# Substitutions in a nanobody against a PTS transporter IIA subunit

The surface covered by this nanobody consisted of two helical stretches and the loop between them, on the PTS lactose/cellobiose transporter subunit IIA from Erysipelotrichales. None of these binders was made or assayed; all structures and outcomes were computed.

The target sequence: MKEYNASDLNKLAMEIILYAGDCRNLVNDAFKASGDGKNFEEIKELFNQARLKITKAHKLQTDVIQSTILNEKQEMTMLFIHAQDTLMTINSELFISENVLQLYYKSGLHLNLKLDQ

The starting nanobody: QVQLQESGGGLVQPGGSLRLSCAASGFTFRRSTDSWVRQAPGEGREWVSSIHRASGMTYYADSVKGRFTIARDNVKNTLYLLMDSLKSDDTAVYYCARLNIVGPKVRRSWGQGTQVTVSS

In silico complex, binder last:
């Protein structure tokens, strides 16, 4: 099992933050697209892309969890802890946002925007 | 100090199911992660599954995805591993572990293990 020194952990932390941030940006794009009158299939594709990004972040975190359990000398960095918190926060944003937009389209509220314009 | 005690192991036929339990006593930090690790005879330790206490996010080794489920009962302070579709390759001593992260320091607590044997 690979041991991660502090430099390795901080590099992984930055990758986790970047992938999670990509997910957040795609979620924001989905909200903007819904306000612009895009259909639900276009919204669903943006969420699929967001899920791909956050899955990469979770995979990197899983690698560190394995090492931390199995290697008694494996330490942590504050930046990696921050990355883990960021990942979990954005994971919740993805879940809630997808449900909110799904409800918006299923309820027919998106039709009010088109009728008013 | 955290103390961990596994139970629920035994002999089971291929395709069978078992539920492992890990009773915990002691303090739990918000950034704690509970895990199952197994060790087959003559092999190194293999990580099986983890659950992050604060978020509830679960993680699985590829070898057990779709067959094993990690779960936690906060009232009983007990960790579970629900094992379905067991194979002979799952034969091992199963350990529970808790990671408590305090700043850059990691504290690991281990149980004593419970034997799971999958054999016809």
């Amino acid at each position: 099992m690979k041991e991660y020194n502090a430099s390795d952990l901080n590099k992984l932390a930055m990758e986790i933050i970047l992938y999670a941030g990509d997910c957040r940006n795609l979620v924001n794009d989905a909200f903007k697209a819904s306000g612009d009158g895009k259909n639900f299939e276009e919204i669903k594709e943006l969420f699929n892309q967001a899920r791909l990004k956050i899955t990469k972040a979770h995979k990197l975190q899983t690698d560190v969890i394995q090492s931390t359990i199995l290697n008694e000398k494996q330490e942590m960095t504050m930046l990696f802890i921050h990355a883990q918190d960021t990942l979990m926060t954005i994971n919740s944003e993805l879940f809630i946002s997808e449900n909110v937009l799904q409800l918006y389209y299923k309820s027919g509220l998106h039709l009010n925007l088109k009728l008013d314009q | 100090q955290v103390q961990l005690q596994e139970s629920g192991g035994g002999l089971v036929q291929p395709g069978g199911s078992l539920r492992l339990s890990c009773a915990a006593s002691g303090f739990t930090f918000r950034r704690s992660t509970d895990s199952w690790v197994r060790q087959a005879p003559g092999e190194g330790r293999e990580w099986v599954s983890s659950i992050h206490r604060a978020s509830g996010m679960t993680y699985y080794a590829d070898s057990v995805k779709g067959r094993f489920t990690i779960a936690r009962d906060n009232v009983k302070n007990t960790l579970y591993l629900l094992m379905d579709s067991l194979k002979s390759d799952d034969t091992a001593v199963y350990y529970c572990a808790r990671l408590n992260i305090v700043g850059p320091k990691v504290r690991r607590s281990w149980g004593q293990g419970t034997q799971v044997t999958v054999s016809s």

Numbering ran sequentially along each chain, not by an antibody scheme. The target's first helical stretch offered polar H58, Q61 and T62, followed by hydrophobic I65, I69 and L70. The loop ran from N71 to T77, and the second stretch presented M78, I81, D85 and M88. Each mutant was built on the best design so far and compared with it.

1. R31N changed a CDR1 arginine that lay against target I81 and formed a salt bridge with D85. For this mutant, predicted affinity held steady, and the arginine stayed. The asparagine only grazed I81 and Q84, so the salt bridge apparently added little.

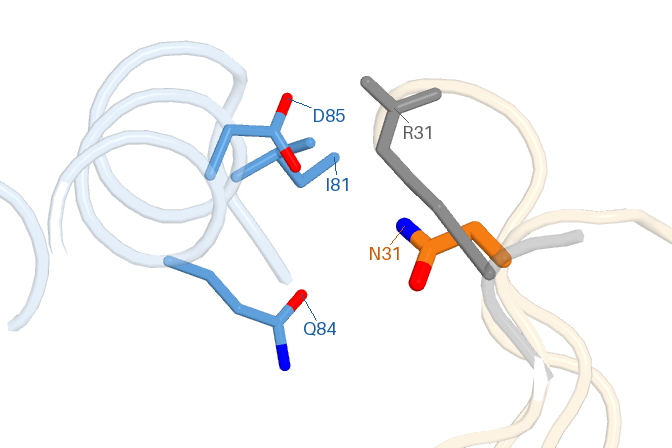
R31N is shown near I81, Q84 and D85, with the old side chain gray, the new one orange and target residues blue. Each close-up shows one of several predicted models, with close polar atoms joined by dashes; the text counts only contacts that most of the models share.

2. L99I altered a CDR3 leucine resting on target T68 and I69. The modelled complex seemed just as tightly bound, and the substitution was not kept. Isoleucine reached the same residues, suggesting that branching mattered little here.

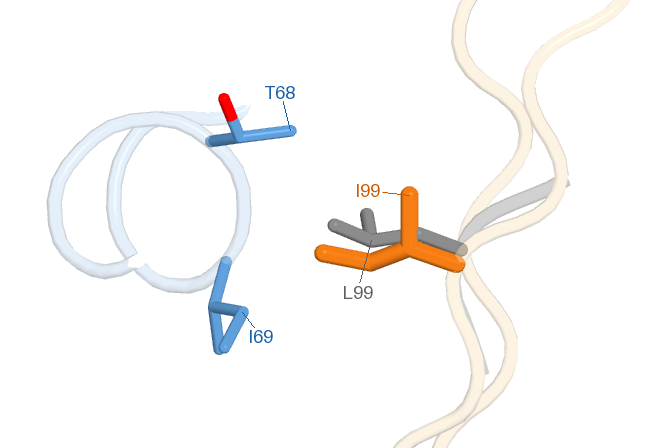
L99I is shown beside target T68 and I69.

3. H52F replaced a CDR2 histidine that touched target M88. The model suggested higher affinity than before, and H52F was carried forward. Phenylalanine reached both I65 and M88, and its nonpolar ring probably suited this hydrophobic patch between the helices. Binder W47 also gained target I65, and the binder's V106 backbone hydrogen-bonded to E75, although binder I101 left I81.

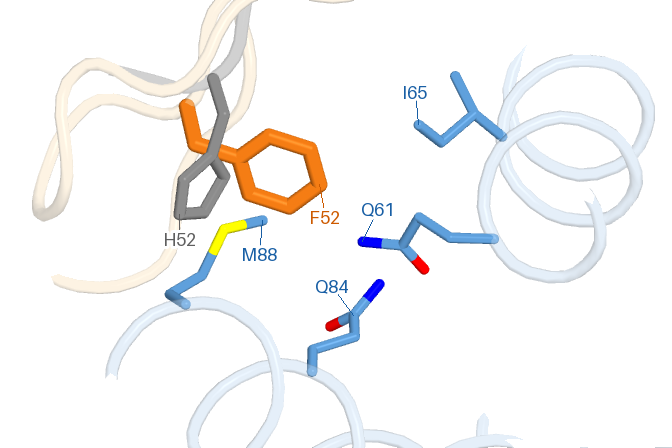
H52F is shown among target Q61, I65, Q84 and M88.

4. S50A modified the binder at a CDR2 serine that only brushed target I65 and I69. Predicted affinity fell, so serine stayed. Alanine grazed just I65, and binder V106 lost its hydrogen bond to target E75. The hydroxyl may have supported the binder's local shape, but these faint contacts did not explain the loss.

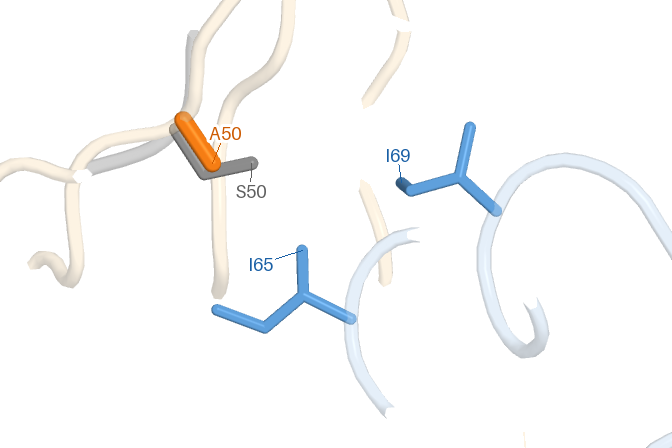
S50A is shown with target I65 and I69.

5. P104T exchanged a CDR3 proline whose backbone hydrogen-bonded to that of target M76. In the prediction, this mutant outperformed the best design so far, and P104T joined H52F. Threonine preserved that bond and settled against M76, T77 and M78, while binder V106 gave up M76. Broader contact with the end of the loop was the likely benefit.

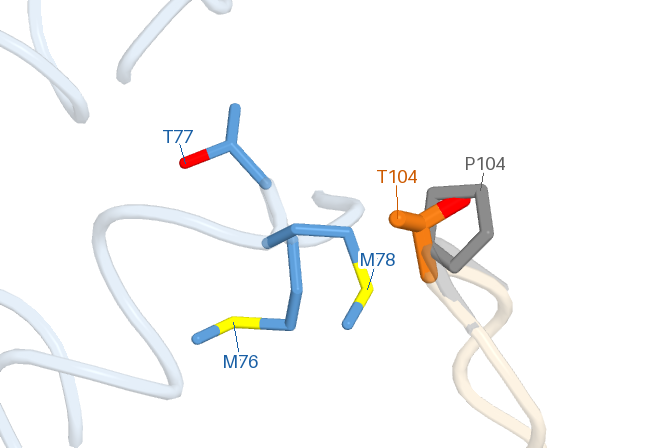
P104T is shown alongside target M76, T77 and M78.

6. S50G and Y59F came together in CDR2. The serine had skimmed target I65 and I69, while the tyrosine hydrogen-bonded to H58 and lay against H58, Q61 and I65. The predicted binding outlook was strongly negative, and both were dropped. Glycine made no lasting contact, and phenylalanine sat on T62 and I65 without the H58 bond. Either missing hydroxyl could have contributed, and this mutant could not separate them.

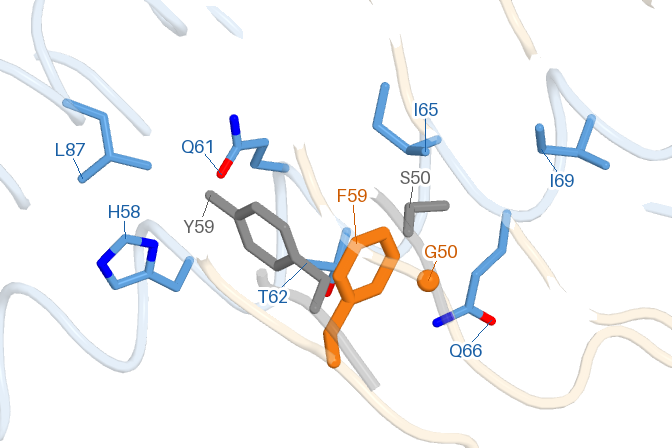
S50G and Y59F are shown with target H58, Q61, T62, I65 and I69.

7. R108A replaced a CDR3 arginine that leaned on target E72 and hydrogen-bonded to the backbone of T68, N71, E72 and Q74. For this mutant, predicted affinity declined sharply, and it was discarded. The model could not place the binder reliably, leaving no new contacts to interpret. Alanine's side chain cannot donate hydrogen bonds, which was a plausible cause.

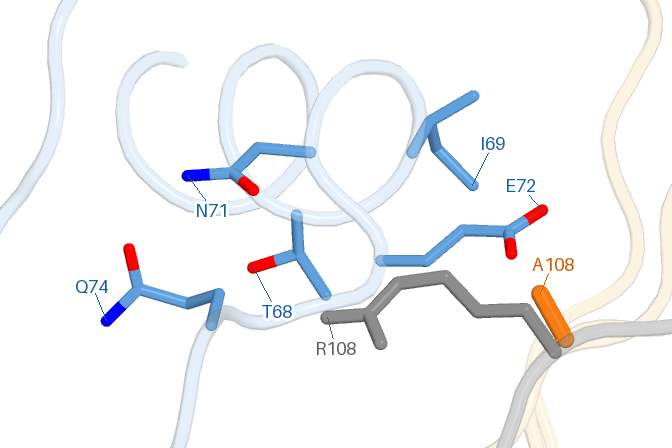
R108A is shown with target T68, N71, E72 and Q74.

8. Y59T changed the binder tyrosine that bonded to target H58 and also touched Q61 and I65. The modelled complex seemed more loosely bound, so tyrosine remained. Threonine touched H58 and T62 and hydrogen-bonded to T62, while binder W47 lost I65. The new bond apparently could not make up for the ring's reach and the bond to H58.

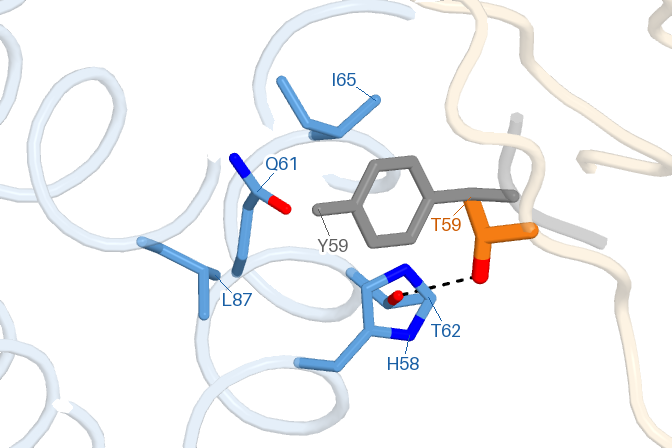
Y59T is shown among target H58, Q61, T62 and I65.

9. L99I returned, now alongside H52F and P104T, with the leucine still resting on target T68 and I69. The model left affinity about where it was, and leucine stayed. This time isoleucine touched only I69, hinting that contact with T68 from this position was dispensable.

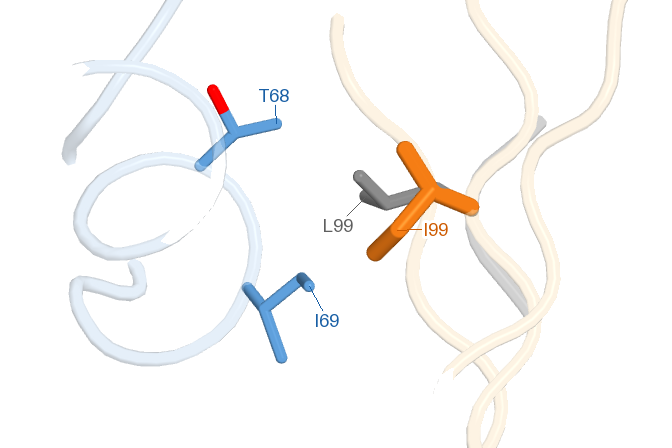
L99I is shown next to target T68 and I69.

10. S50V modified the binder serine that lightly touched target I65 and I69. Predicted affinity fell steeply, and valine was rejected. It pressed against I65, but binder W47 and Y59 both lost that residue, and Y59 also lost Q61. Besides removing the hydroxyl, as alanine had, the branched side chain may have crowded its aromatic neighbours.

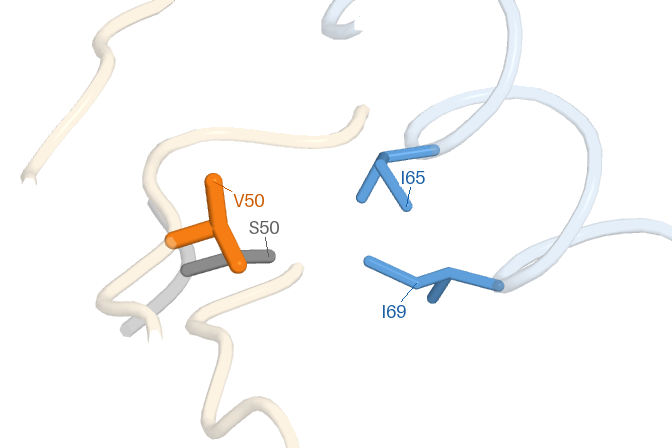
S50V is shown beside target I65 and I69.

11. T33I and L99A were paired. T33, in CDR1, had no stable contact with the target, whereas binder L99 lay on T68 and I69. This mutant was predicted to bind better than the best design so far, and both substitutions were kept. I33 now met target I69, while A99 only skimmed T68 and I69. The smaller residue may have made room for the larger, but neither substitution was tried alone.

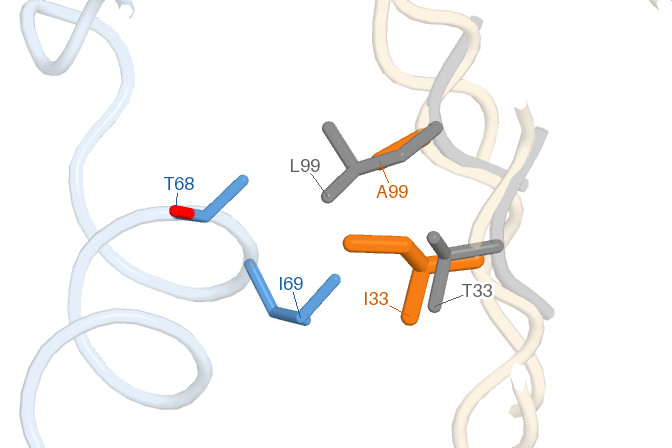
T33I and L99A are shown with target T68 and I69.

12. F52I replaced the binder phenylalanine, which by now contacted target I65, Q84 and M88. The computed binding outlook was negative, and phenylalanine stayed. Isoleucine made only glancing contact with Q61, I65 and M88. Hydrophobicity alone seemed insufficient without a broad ring to span the helices.

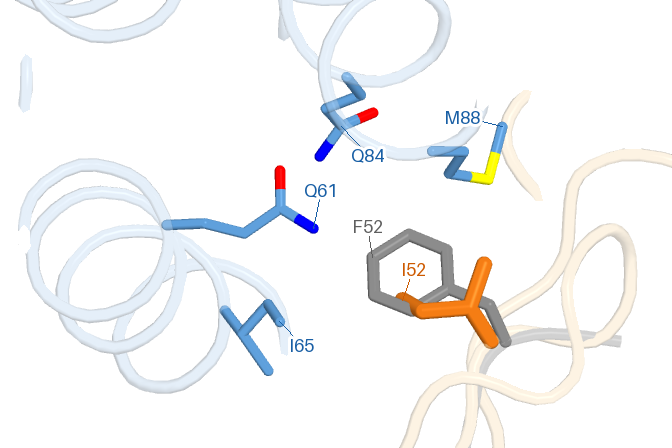
F52I is shown among target Q61, I65, Q84 and M88.

13. R108Y exchanged the binder arginine that bonded to the target backbone at T68, N71, E72 and Q74. Predicted affinity declined greatly, and the mutant was set aside. Tyrosine kept the T68 bond and still touched E72, but the bonds to the loop backbone vanished, and binder V106 lost T68 and E75. A new salt bridge from binder R45 to E72 apparently could not compensate.

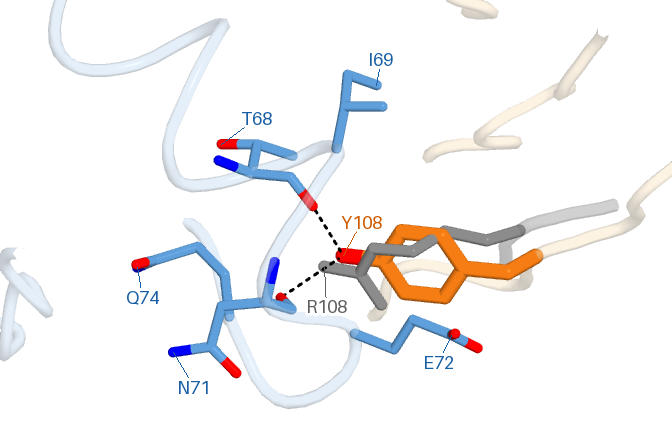
R108Y is shown near target T68, N71, E72 and Q74.

14. R108K replaced the same arginine, with its backbone bonds and its contact with target E72. The modelled complex seemed just as tightly bound, and arginine was retained. Lysine hydrogen-bonded to the backbone of T68, I69 and N71 and lay against I69 and E72. A long, positively charged donor probably suited this spot, since the end of a helix exposes backbone carbonyls.

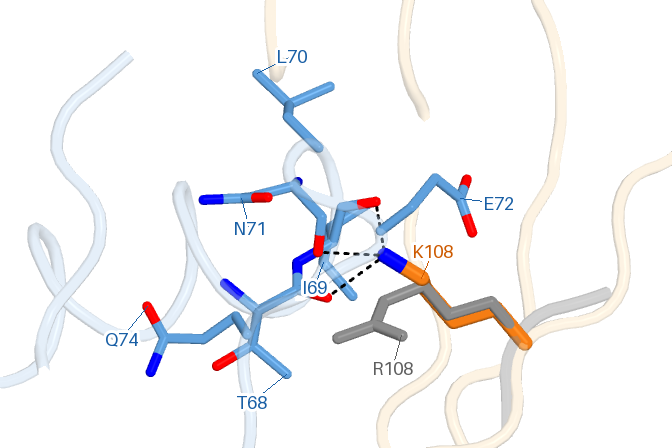
R108K is shown with target T68, I69, N71, E72 and Q74.

15. Y59L altered the binder tyrosine that bonded to target H58 and rested across H58, Q61 and I65. The model suggested far lower affinity than before, so tyrosine stayed. Leucine touched only I65, which binder W47 lost. Unlike threonine, it offered neither a hydrogen bond nor contact with H58, which may explain the larger penalty.

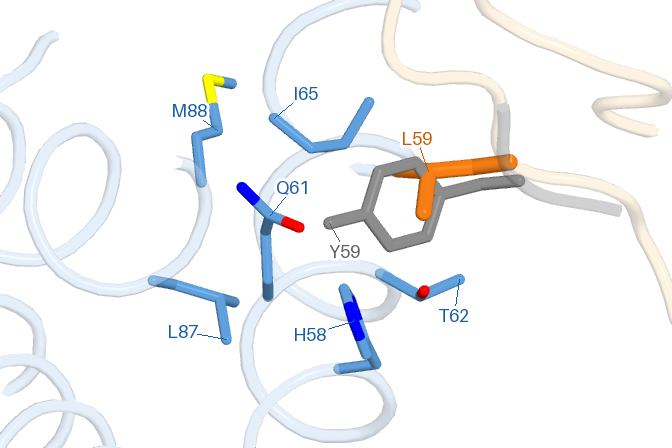
Y59L is shown beside target H58, Q61, T62 and I65.

16. R108L modified the binder arginine bonded to the backbone of target T68 and the adjoining loop. Predicted affinity fell heavily, and leucine was not adopted. It touched only I69, and binder V106 lost E75, although binder K105 formed a salt bridge with that glutamate. Nonpolar contact seemed a poor replacement for the backbone bonds.

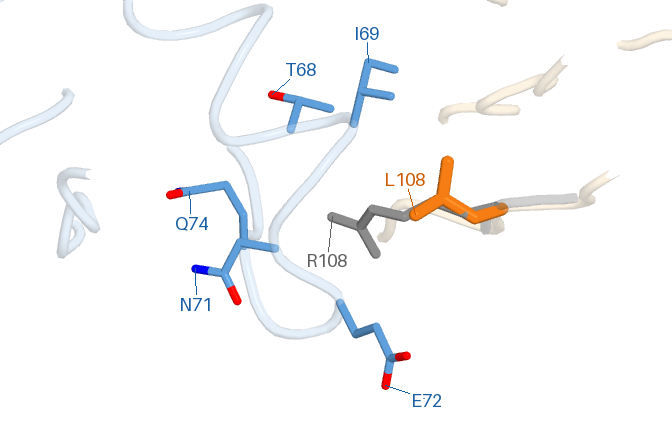
R108L is shown among target T68, I69, N71, E72 and Q74.

17. F52K exchanged the binder ring lying against target I65, Q84 and M88. In the prediction, this mutant performed worse than the best design so far and was dropped. Lysine hydrogen-bonded to Q61 but gave up the ring's contacts, probably because a charged, flexible chain matched the hydrophobic patch poorly.

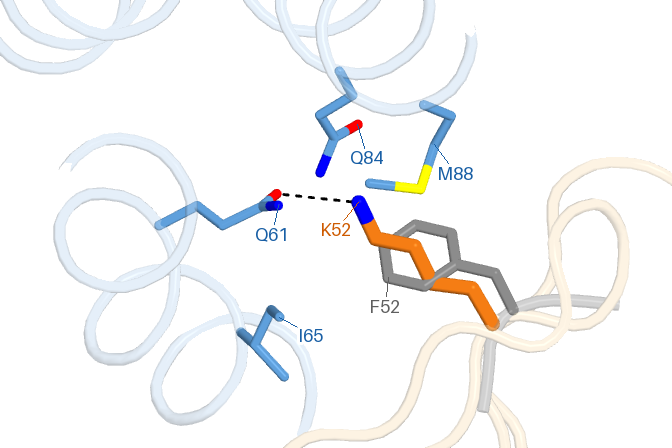
F52K is shown with target Q61, I65, Q84 and M88.

The best design overall was mutant 11, which carried T33I, H52F, L99A and P104T. It was predicted to bind far better than the starting nanobody, and its interface was modelled with confidence.

Its sequence: QVQLQESGGGLVQPGGSLRLSCAASGFTFRRSIDSWVRQAPGEGREWVSSIFRASGMTYYADSVKGRFTIARDNVKNTLYLLMDSLKSDDTAVYYCARANIVGTKVRRSWGQGTQVTVSS

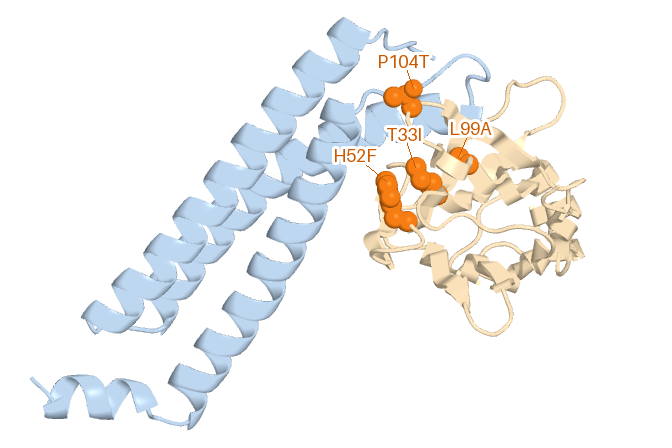
The whole final complex is shown with the target pale blue, the binder pale orange and the side chains of T33I, H52F, L99A and P104T as orange spheres.

So what did this target want from a binder? At its loop, the predictions favored a long, positive hydrogen-bond donor at binder position 108, either arginine or lysine, and threonine over proline at 104. Across its helices, they favored phenylalanine at binder position 52, spanning target I65 and M88, and tyrosine at 59, bonding to target H58. Near target I69, they favored isoleucine at 33 with alanine at 99, as a pair, and serine at 50 despite its faint contacts.

The predictions tolerated R31N and L99I. They argued against alanine, leucine or tyrosine at 108, against giving up the ring at 52 or 59, and against alanine or especially valine at 50. A new contact was no guarantee of better predicted binding when it came at the expense of these positions.